# Substitutions in a minibinder against the bacterial ribonuclease P protein

The target was the protein component of bacterial ribonuclease P.

Target sequence: MTGRDRRPWRSLRHRSEFQKVYEHGVKKVGRLLVVYLLQADDTARAVVASRKVGGAVQRNRAKRLLREARLLGVLGDRDGVRSVSARFFPETGTQTSSRSAEERLWIVLVARHAILGASSREVQQELDRLLGEDAPAAAPLEHSRDAAHR

Starting binder: DDFDEADRAFNRFPLDKFIRALKRGNRSPRFLRDLRDFRDIFYPGDGDDFGAYGVSPDDARLLRRALREAARQ

Co-folded model of the target and the binder:
């Protein structure tokens, strides 16, 4: 209950925003999806399903799976968003924004074709894994972060 | 709507940028890796139909040739 992010994330809308994410974002590639992350001045998200996924019915299912994975996984929790943002965009000792880390993240989720054969749980698990992969799995600090989002 | 802009930004706009860079002669290893990664995410193997995104036949041939080169990297 504590830390659940109930605020609606803004939808990324403008071509310039997507260009920034594509060109400058941190990219993590999985079997089912790709994650792009960018430090920004607010929280925003988009889900993308290209023609590689299939026709309109298949793309709509893929987008639903991506939205569910974000809402139900680590990003569905303010502490989780803060942890992900800090993992990929650590502070360098200089404050450059008045917003906290969980208020400064753009995320784009891109479906890959294989997502069509996956369950909601599998998509959520892959998303959460990709969001944690930047640190080695054996790193001691990973254990304290897992405890924080229960 | 928002998803149409995202599809354009992650498909059509990158194709235009790759085509322009290829026409200027960019064949650097980093560029070819970026092109390969883009193709693997958005245009799987036998589904490289760039015409569906309004790419001309000449530009499509340029892309396919560059993708074959990138695959050898």
């Amino acid at each position: 209950m504590t830390g659940r992010d109930r605020r609606p994330w803004r939808s990324l809308r403008h071509r310039s925003e997507f260009q920034k994410v594509y060109e400058h974002g941190v990219k993590k590639v999985g079997r089912l999806l790709v994650v792009y992350l960018l430090q920004a001045d607010d929280t925003a998200r988009a889900v993308v399903a290209s023609r590689k996924v299939g026709g309109a019915v298949q793309r709509n299912r893929a987008k639903r799976l991506l939205r569910e994975a974000r809402l139900l996984g680590v990003l569905g929790d303010r502490d989780g968003v803060r942890s992900v943002s800090a993992r990929f965009f650590p502070e360098t000792g200089t404050q450059t924004s008045s917003r906290s880390a969980e208020e400064r993240l753009w995320i784009v989720l891109v479906a890959r074709h294989a997502i069509l054969g996956a369950s909601s749980r599998e998509v959520q698990q892959e998303l959460d894994r990709l969001l944690g992969e930047d640190a080695p799995a054996a790193a001691p600090l990973e254990h304290s972060r897992d405890a924080a989002h229960r | 709507d928002d998803f149409d802009e995202a599809d354009r930004a992650f498909n059509r706009f990158p194709l235009d940028k790759f085509i322009r860079a290829l026409k200027r002669g960019n064949r650097s290893p980093r560029f070819l890796r970026d092109l390969r990664d883009f193709r693997d995410i958005f245009y799987p193997g036998d589904g490289d139909d760039f015409g569906a995104y309004g790419v001309s036949p000449d530009d499509a041939r340029l892309l396919r040739r560059a993708l074959r080169e990138a695959a050898r990297q």

Every structure and outcome here reflects how a prediction model saw the interface, and none was measured in a laboratory.

## 1. D2E/Y53F

The first design altered two loop residues of the binder. Asp2 had hydrogen-bonded to target Ser11 and rested against target Arg13, while Tyr53 lay against target Arg51.

By the model, the pair made binding less likely, and the starting binder remained the current lead. The variant could not be placed reliably, so its contacts were unknown. A longer acid may have misaligned the hydrogen bond, or the tyrosine hydroxyl may have mattered.

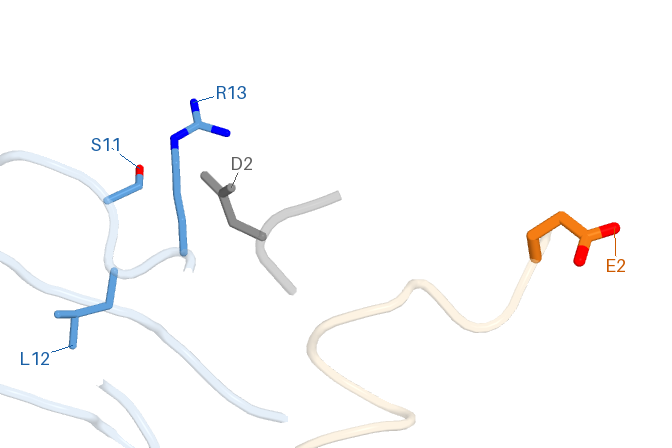
D2E, with the old side chain in gray, the new one in orange and target Ser11, Leu12 and Arg13 in blue. Here and below, any dashes link polar atoms that lie close in one sampled model; the text counts only contacts that most of the models share.

## 2. D2A/Y53L

The same binder positions next took aliphatic residues, removing the carboxylate beside target Ser11 and Arg13 and the ring beside target Arg51.

This design was predicted to be less likely to bind than the current lead. No dependable complex emerged, but alanine's side chain cannot hydrogen-bond, and leucine lacks the flat face that often suits arginine. Either loss could have contributed.

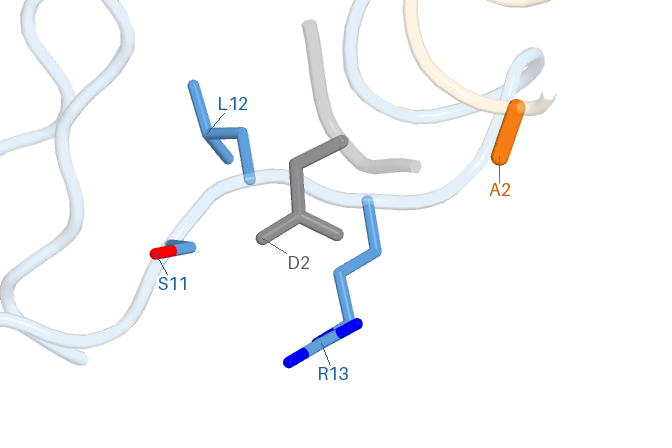
D2A beside target Ser11, Leu12 and Arg13.

## 3. A6S/F10Y

Each substitution added a hydroxyl to the binder's first helix. Ala6 had touched target Phe18, and Phe10 had sat among target Phe18, Tyr22, Tyr36 and Val108.

The model judged binding less likely and left the arrangement uncertain. Burying a hydroxyl without a partner is costly, so this largely hydrophobic patch may have tolerated one or both poorly.

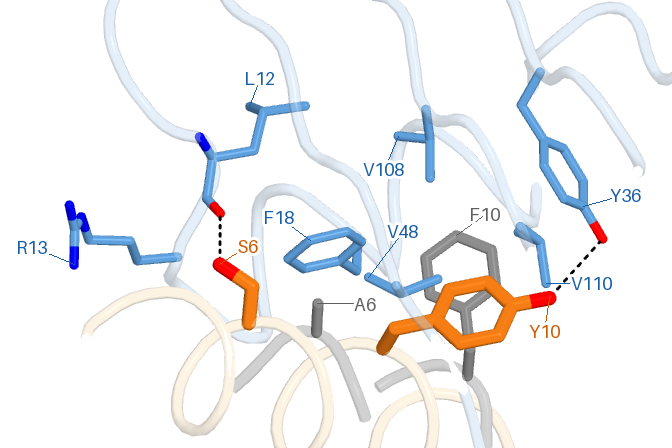
A6S/F10Y with target residues including Phe18, Tyr36, Val48 and Val108.

## 4. F10V/D40Q

Binder Phe10 gave up its ring, which had reached the target's aromatic cluster, for a short branched side chain. In the second helix, Asp40, which had only grazed target Lys52 and Arg112, became a neutral amide.

Predicted binding became less likely, with no trustworthy structure to inspect. Valine plausibly left a gap in the cluster, and glutamine may have forfeited a weak attraction to the basic residues.

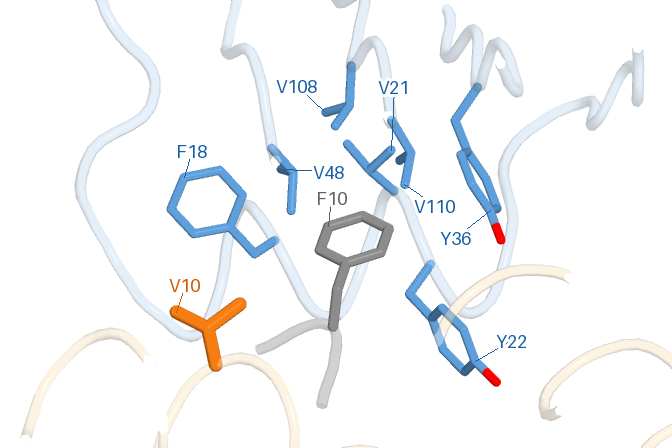
F10V among target Phe18, Tyr22, Tyr36 and nearby valines.

## 5. F3Y/D40L

Binder Phe3, a loop residue in contact with target Val47, gained a hydroxyl. Binder Asp40, at the fringe of target Lys52 and Arg112, became leucine.

The variant came out less likely to bind, and the model did not settle on its position. Both changes may have been mismatches, one bringing a polar group toward valine and the other a hydrocarbon toward positive charges.

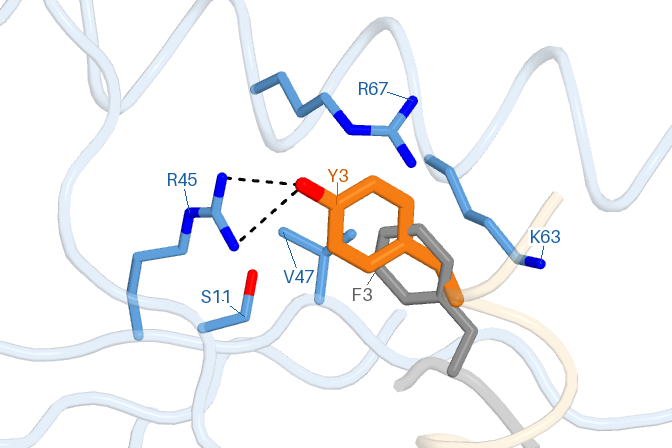
F3Y near target Ser11, Arg45, Val47, Lys63 and Arg67.

## 6. F10V/I41L

Valine again replaced binder Phe10 at the aromatic cluster. This time leucine also replaced Ile41, a second-helix residue that had leaned on target Val34.

By the model, this design was far less likely to bind than the current lead. Its contacts could not be resolved. The drop exceeded that of F10V/D40Q, suggesting that reshaping a second hydrophobic contact cost more than altering a peripheral acid, although I41L was never tested alone.

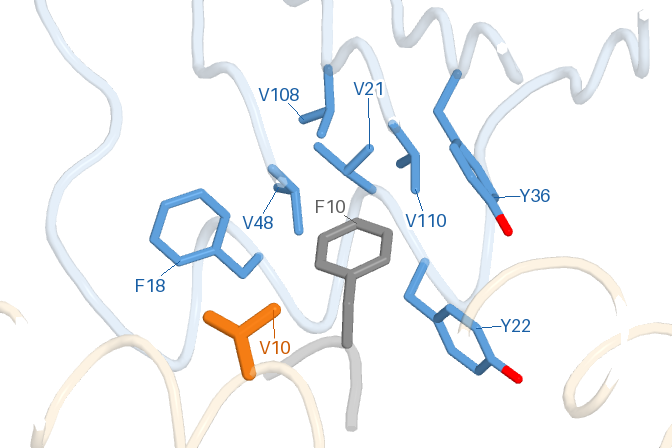
F10V facing target Phe18, Tyr22, Tyr36, Val108 and Val110.

## 7. K17R/D37N

Lys17, in the binder's first helix, had formed a salt bridge with target Glu23. Asp37, in the second, had no persistent partner on the target.

The computed result was a design less likely to bind, with an uncertain geometry. Arginine could in principle have kept the bridge, and losing an acid may have been unfavorable against so basic a target, but the two effects could not be separated.

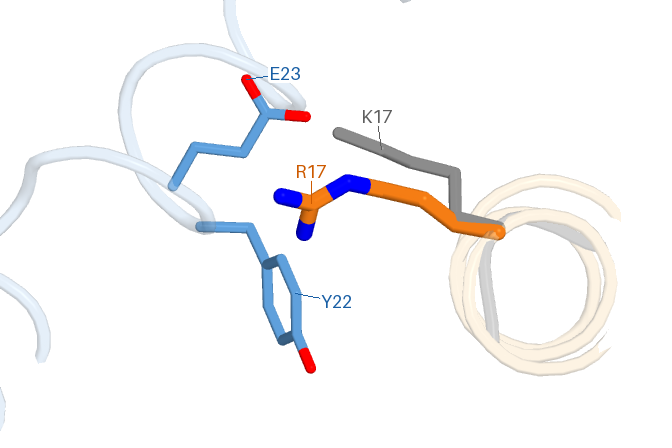
K17R next to target Tyr22 and Glu23.

## 8. F10I/Y53T

Two aromatic binder residues became beta-branched: Phe10, which had nestled against target Phe18, Tyr22, Tyr36 and Val108, and Tyr53, which had met target Arg51.

Binding was far less likely in the model's estimate, and no reliable placement was found. Isoleucine is amply hydrophobic, so position 10 may have needed the size and shape of a phenyl ring. Shortening residue 53 could also have done harm.

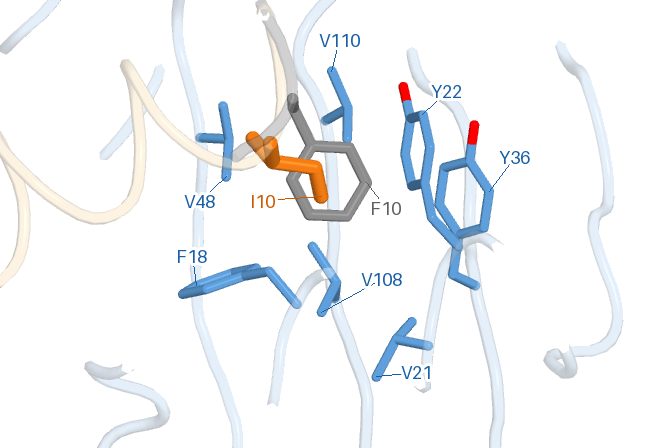
F10I surrounded by target Phe18, Tyr22, Tyr36 and neighboring valines.

## 9. D7V/Y53W

Binder Asp7, in the first helix, had made only glancing contact with target Val48 and Ala49. It became valine, while binder Tyr53, beside target Arg51, grew into tryptophan.

The model rated the pair less likely to bind. Added hydrophobic surface was evidently not enough, and without a credible structure the cause remained open.

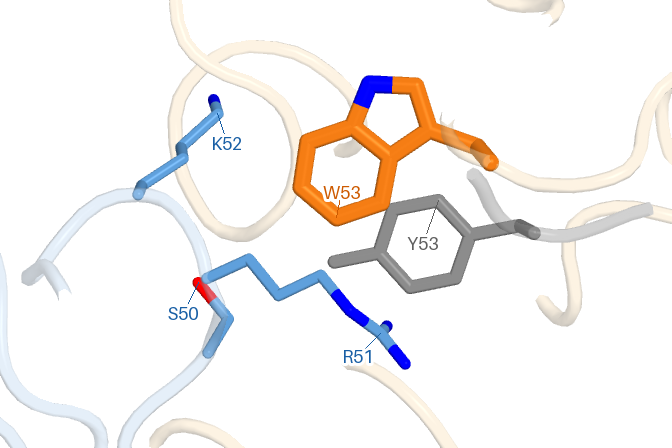
Y53W alongside target Ser50, Arg51 and Lys52.

## 10. D2E/F3Y

Two conservative substitutions were combined in the binder's opening loop, where Asp2 had engaged target Ser11 and Arg13 and Phe3 had touched target Val47.

Relative to the current lead, predicted binding was less likely, and the complex was poorly defined. Each substitution had now fared badly with two different companions, hinting that this loop had little room for either.

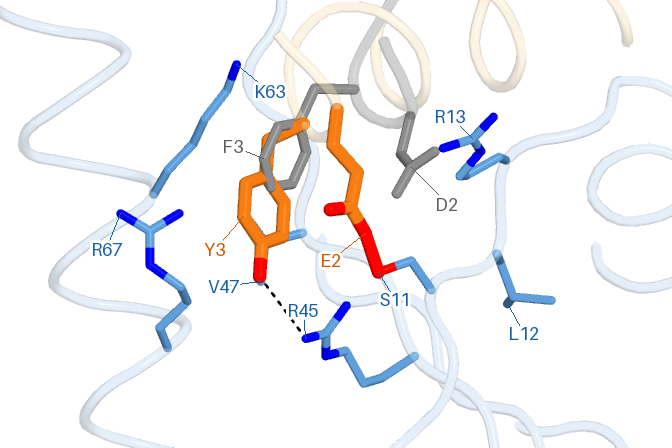
D2E/F3Y with target residues including Ser11, Arg13 and Val47.

## 11. F18M/Y43G

The binder's own Phe18, in the first helix, had only brushed target Tyr22 and became methionine. Binder Tyr43, a loop residue lying against target Lys52, became glycine.

The model found this design more likely to bind, and it became the current lead, carrying both substitutions forward. Met18 made no lasting target contact, and Gly43 merely skimmed target Ser50, Arg51 and Lys52. Elsewhere, binder Phe13 reached target Phe18, and binder Ile41 gained a backbone hydrogen bond to target Ser50. Against that, binder Lys17 lost its bridge to target Glu23, and binder Pro44 left target Lys52, which the like-charged binder Arg39 now approached. The benefit was probably indirect, with one or both of the more flexible residues letting their neighbors settle differently.

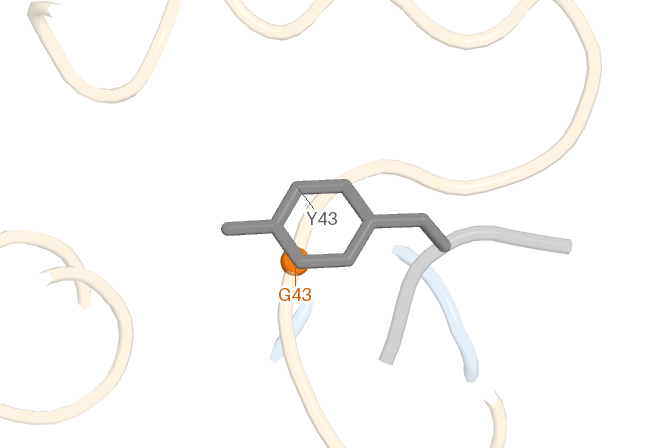
Y43G, with no target residue near enough to be drawn.

## 12. F13V/P14I

In the binder's first helix, Phe13 had spread across target Arg15, Phe18, Gln19 and Tyr22, and Pro14 had touched that same tyrosine.

Together the substitutions made binding more likely by the model, and both were kept in the current lead. Val13 still met target Arg15, Phe18 and Gln19, while Ile14 held the contact with target Tyr22. Binder Lys17 regained its bridge to target Glu23, and binder Arg39 no longer crowded target Lys52, although a bridge from binder Asp49 to target Arg51 disappeared. Proline lacks the amide hydrogen used in helical bonding, so its removal may have improved the helix, but the smaller residue 13 could equally have eased the fit.

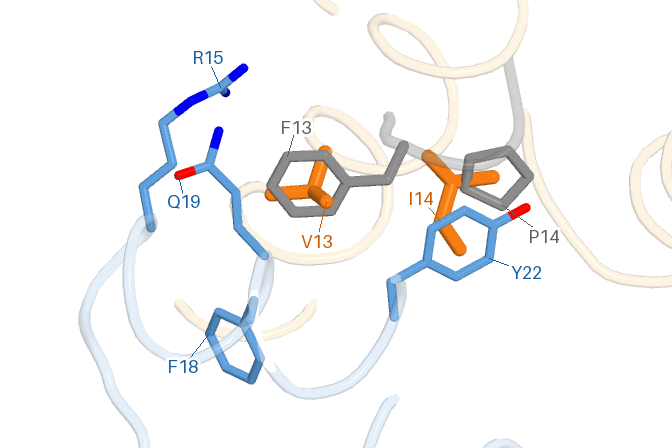
F13V/P14I against target Arg15, Phe18, Gln19 and Tyr22.

## 13. K17R/G43Y

Binder Lys17, which lay against target Tyr22 and paired with target Glu23, became arginine. Binder Gly43, only loosely adjacent to target Ser50, Arg51 and Lys52, reverted to tyrosine.

The design was predicted to be more likely to bind and took over as the current lead with both changes. Arg17 preserved the lysine's contacts. Backbone hydrogen bonding to target Lys52 passed from binder Pro44 to Tyr43. Binder Phe42 and Pro44 gained contact with target Ser50 and Arg51, respectively, while binder Ile41 lost its backbone bond to that serine.

A better-seated loop or arginine's broader charged group might explain the gain. K17R had accompanied a loss in design 7, and removing Tyr43 a gain in design 11, so neither could be judged apart from its companion and background.

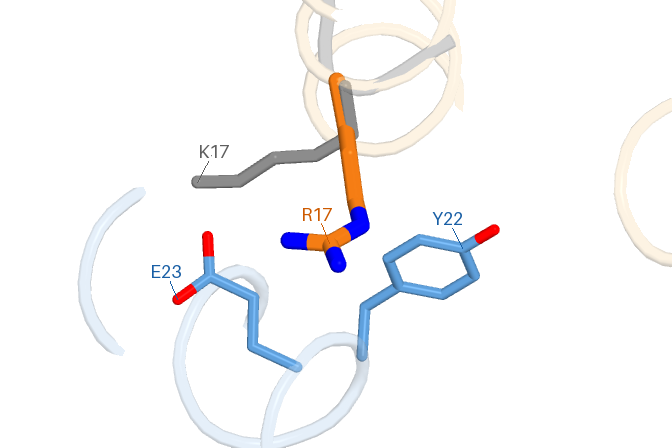
K17R opposite target Tyr22 and Glu23.

## 14. I41E/A71L

Binder Ile41, in contact with target Val34 and Arg112, became an acid. Ala71, in the binder's third helix and without a regular target contact, became leucine.

Modelled binding was far less likely, and the current lead stood. Glu41 formed a salt bridge with target Lys27 in place of its former contacts, and Leu71 stayed unengaged. Binder Phe3 also parted from target Arg59, and binder Pro44 from target Arg51. The new ion pair probably failed to repay the lost hydrophobic packing, though an effect of Leu71 on the fold could not be excluded.

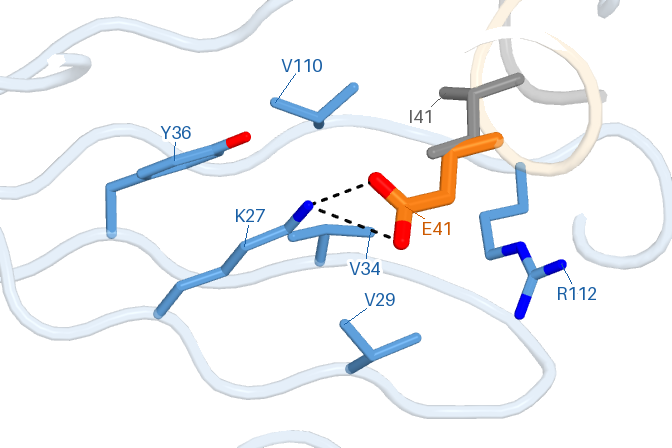
I41E with target residues including Lys27, Val34 and Arg112.

## 15. F3L/F42Y

Binder Phe3 by now rested against target Ser50, Arg51 and Arg59. Phe42, in the binder's second helix, touched target Ser50 and Val110 and made a backbone hydrogen bond to the serine.

The model considered the variant about as likely to bind, and neither substitution was adopted. Leu3 kept both arginine contacts but lost the serine. Tyr42 retained its predecessor's contacts and added a hydrogen bond to target Tyr36, while binder Tyr53 gained one to the backbone of target Arg51. These bonds may have done little more than replace bonds to water, or the smaller residue 3 may have offset them.

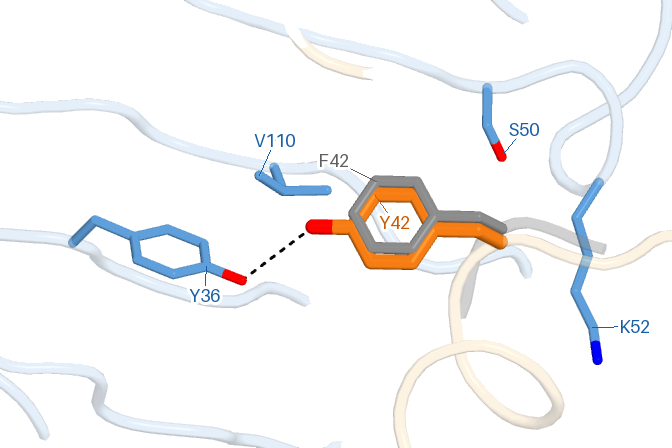
F42Y amid target Tyr36, Ser50, Lys52 and Val110.

## 16. I14L/D34K

Binder Ile14, seated on target Tyr22, was exchanged for its isomer. In the second helix, binder Asp34, in marginal contact with target Tyr22 and Lys27, had its charge reversed.

This pair left the binder far less likely to bind, according to the model, and yielded no reliable complex. Repulsion between the new lysine and target Lys27 was a plausible cause, as was a poorer fit of leucine against the tyrosine.

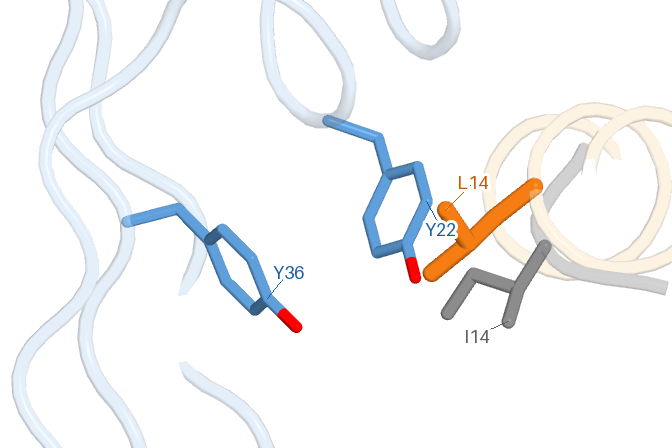
I14L near target Tyr22 and Tyr36.

## 17. D34L/Y43D

Leucine replaced binder Asp34 at the edge of target Tyr22 and Lys27. Aspartate replaced binder Tyr43, which had made a backbone hydrogen bond to target Lys52.

The prediction made binding far less likely, and the design was set aside. The binder shifted on the target: Leu34 scarcely reached target Tyr22, and Asp43 touched target Lys52 without a salt bridge. Binder Phe10 lost target Tyr22, and binder Ile41 lost target Val34 and Arg112 while regaining its backbone bond to target Ser50. The disturbed hydrophobic packing probably explained the drop. Both replacements of Asp34 had accompanied large losses, suggesting that this acid helped orient the binder, although neither was tested alone.

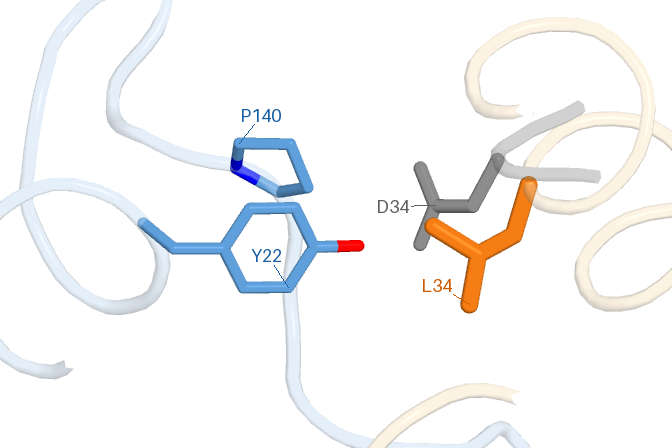
D34L with target Tyr22 and Pro140.

## What the predictions favored

The best binder was design 13, which the model found far more likely to bind than the start and placed with confidence. Its net substitutions were F13V/P14I/K17R/F18M.

Final sequence: DDFDEADRAFNRVILDRMIRALKRGNRSPRFLRDLRDFRDIFYPGDGDDFGAYGVSPDDARLLRRALREAARQ

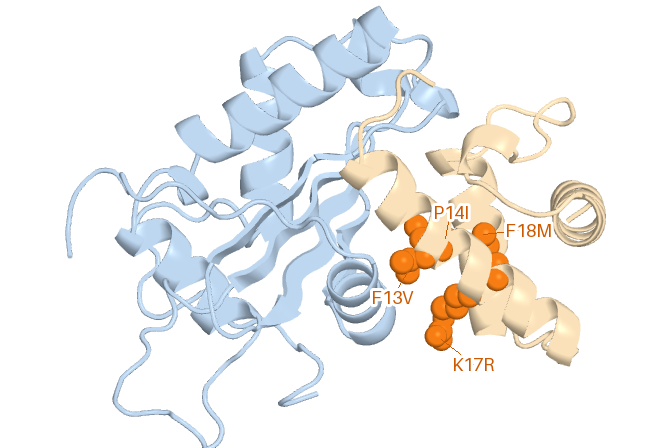
The whole final complex, with the target in pale blue, the binder in pale orange and side chains that differ from the start as orange spheres.

The predictions favored a hydrophobic center built on binder Phe10, which met target Phe18, Tyr22, Tyr36, Val48, Val108 and Val110. Around it, the binder's small Ala6 and Ala9 lay against target Phe18, and its branched Val13 and Ile14 against target Tyr22. From the second helix, Ile41 and Phe42 covered target Val34 and Val110.

At the rim, the favored design mostly offered complementary charges. Binder Asp2 paired with target Arg59, binder Asp4 and Asp7 with target Lys63, binder Asp37 with target Lys27, and binder Arg17 with target Glu23. Backbone hydrogen bonds joined binder residues 42 and 43 to target Ser50 and Lys52.

Because substitutions always came in pairs, the warnings rested on recurring patterns. The model disfavored every design that replaced binder Phe10, Ile41 or Tyr53, or removed an acid, even a peripheral one such as Asp34. It preferred a binder that kept a phenyl ring at position 10, isoleucine at 41 and acids facing the target's basic residues, and it did not reward a new salt bridge gained at the expense of hydrophobic contact.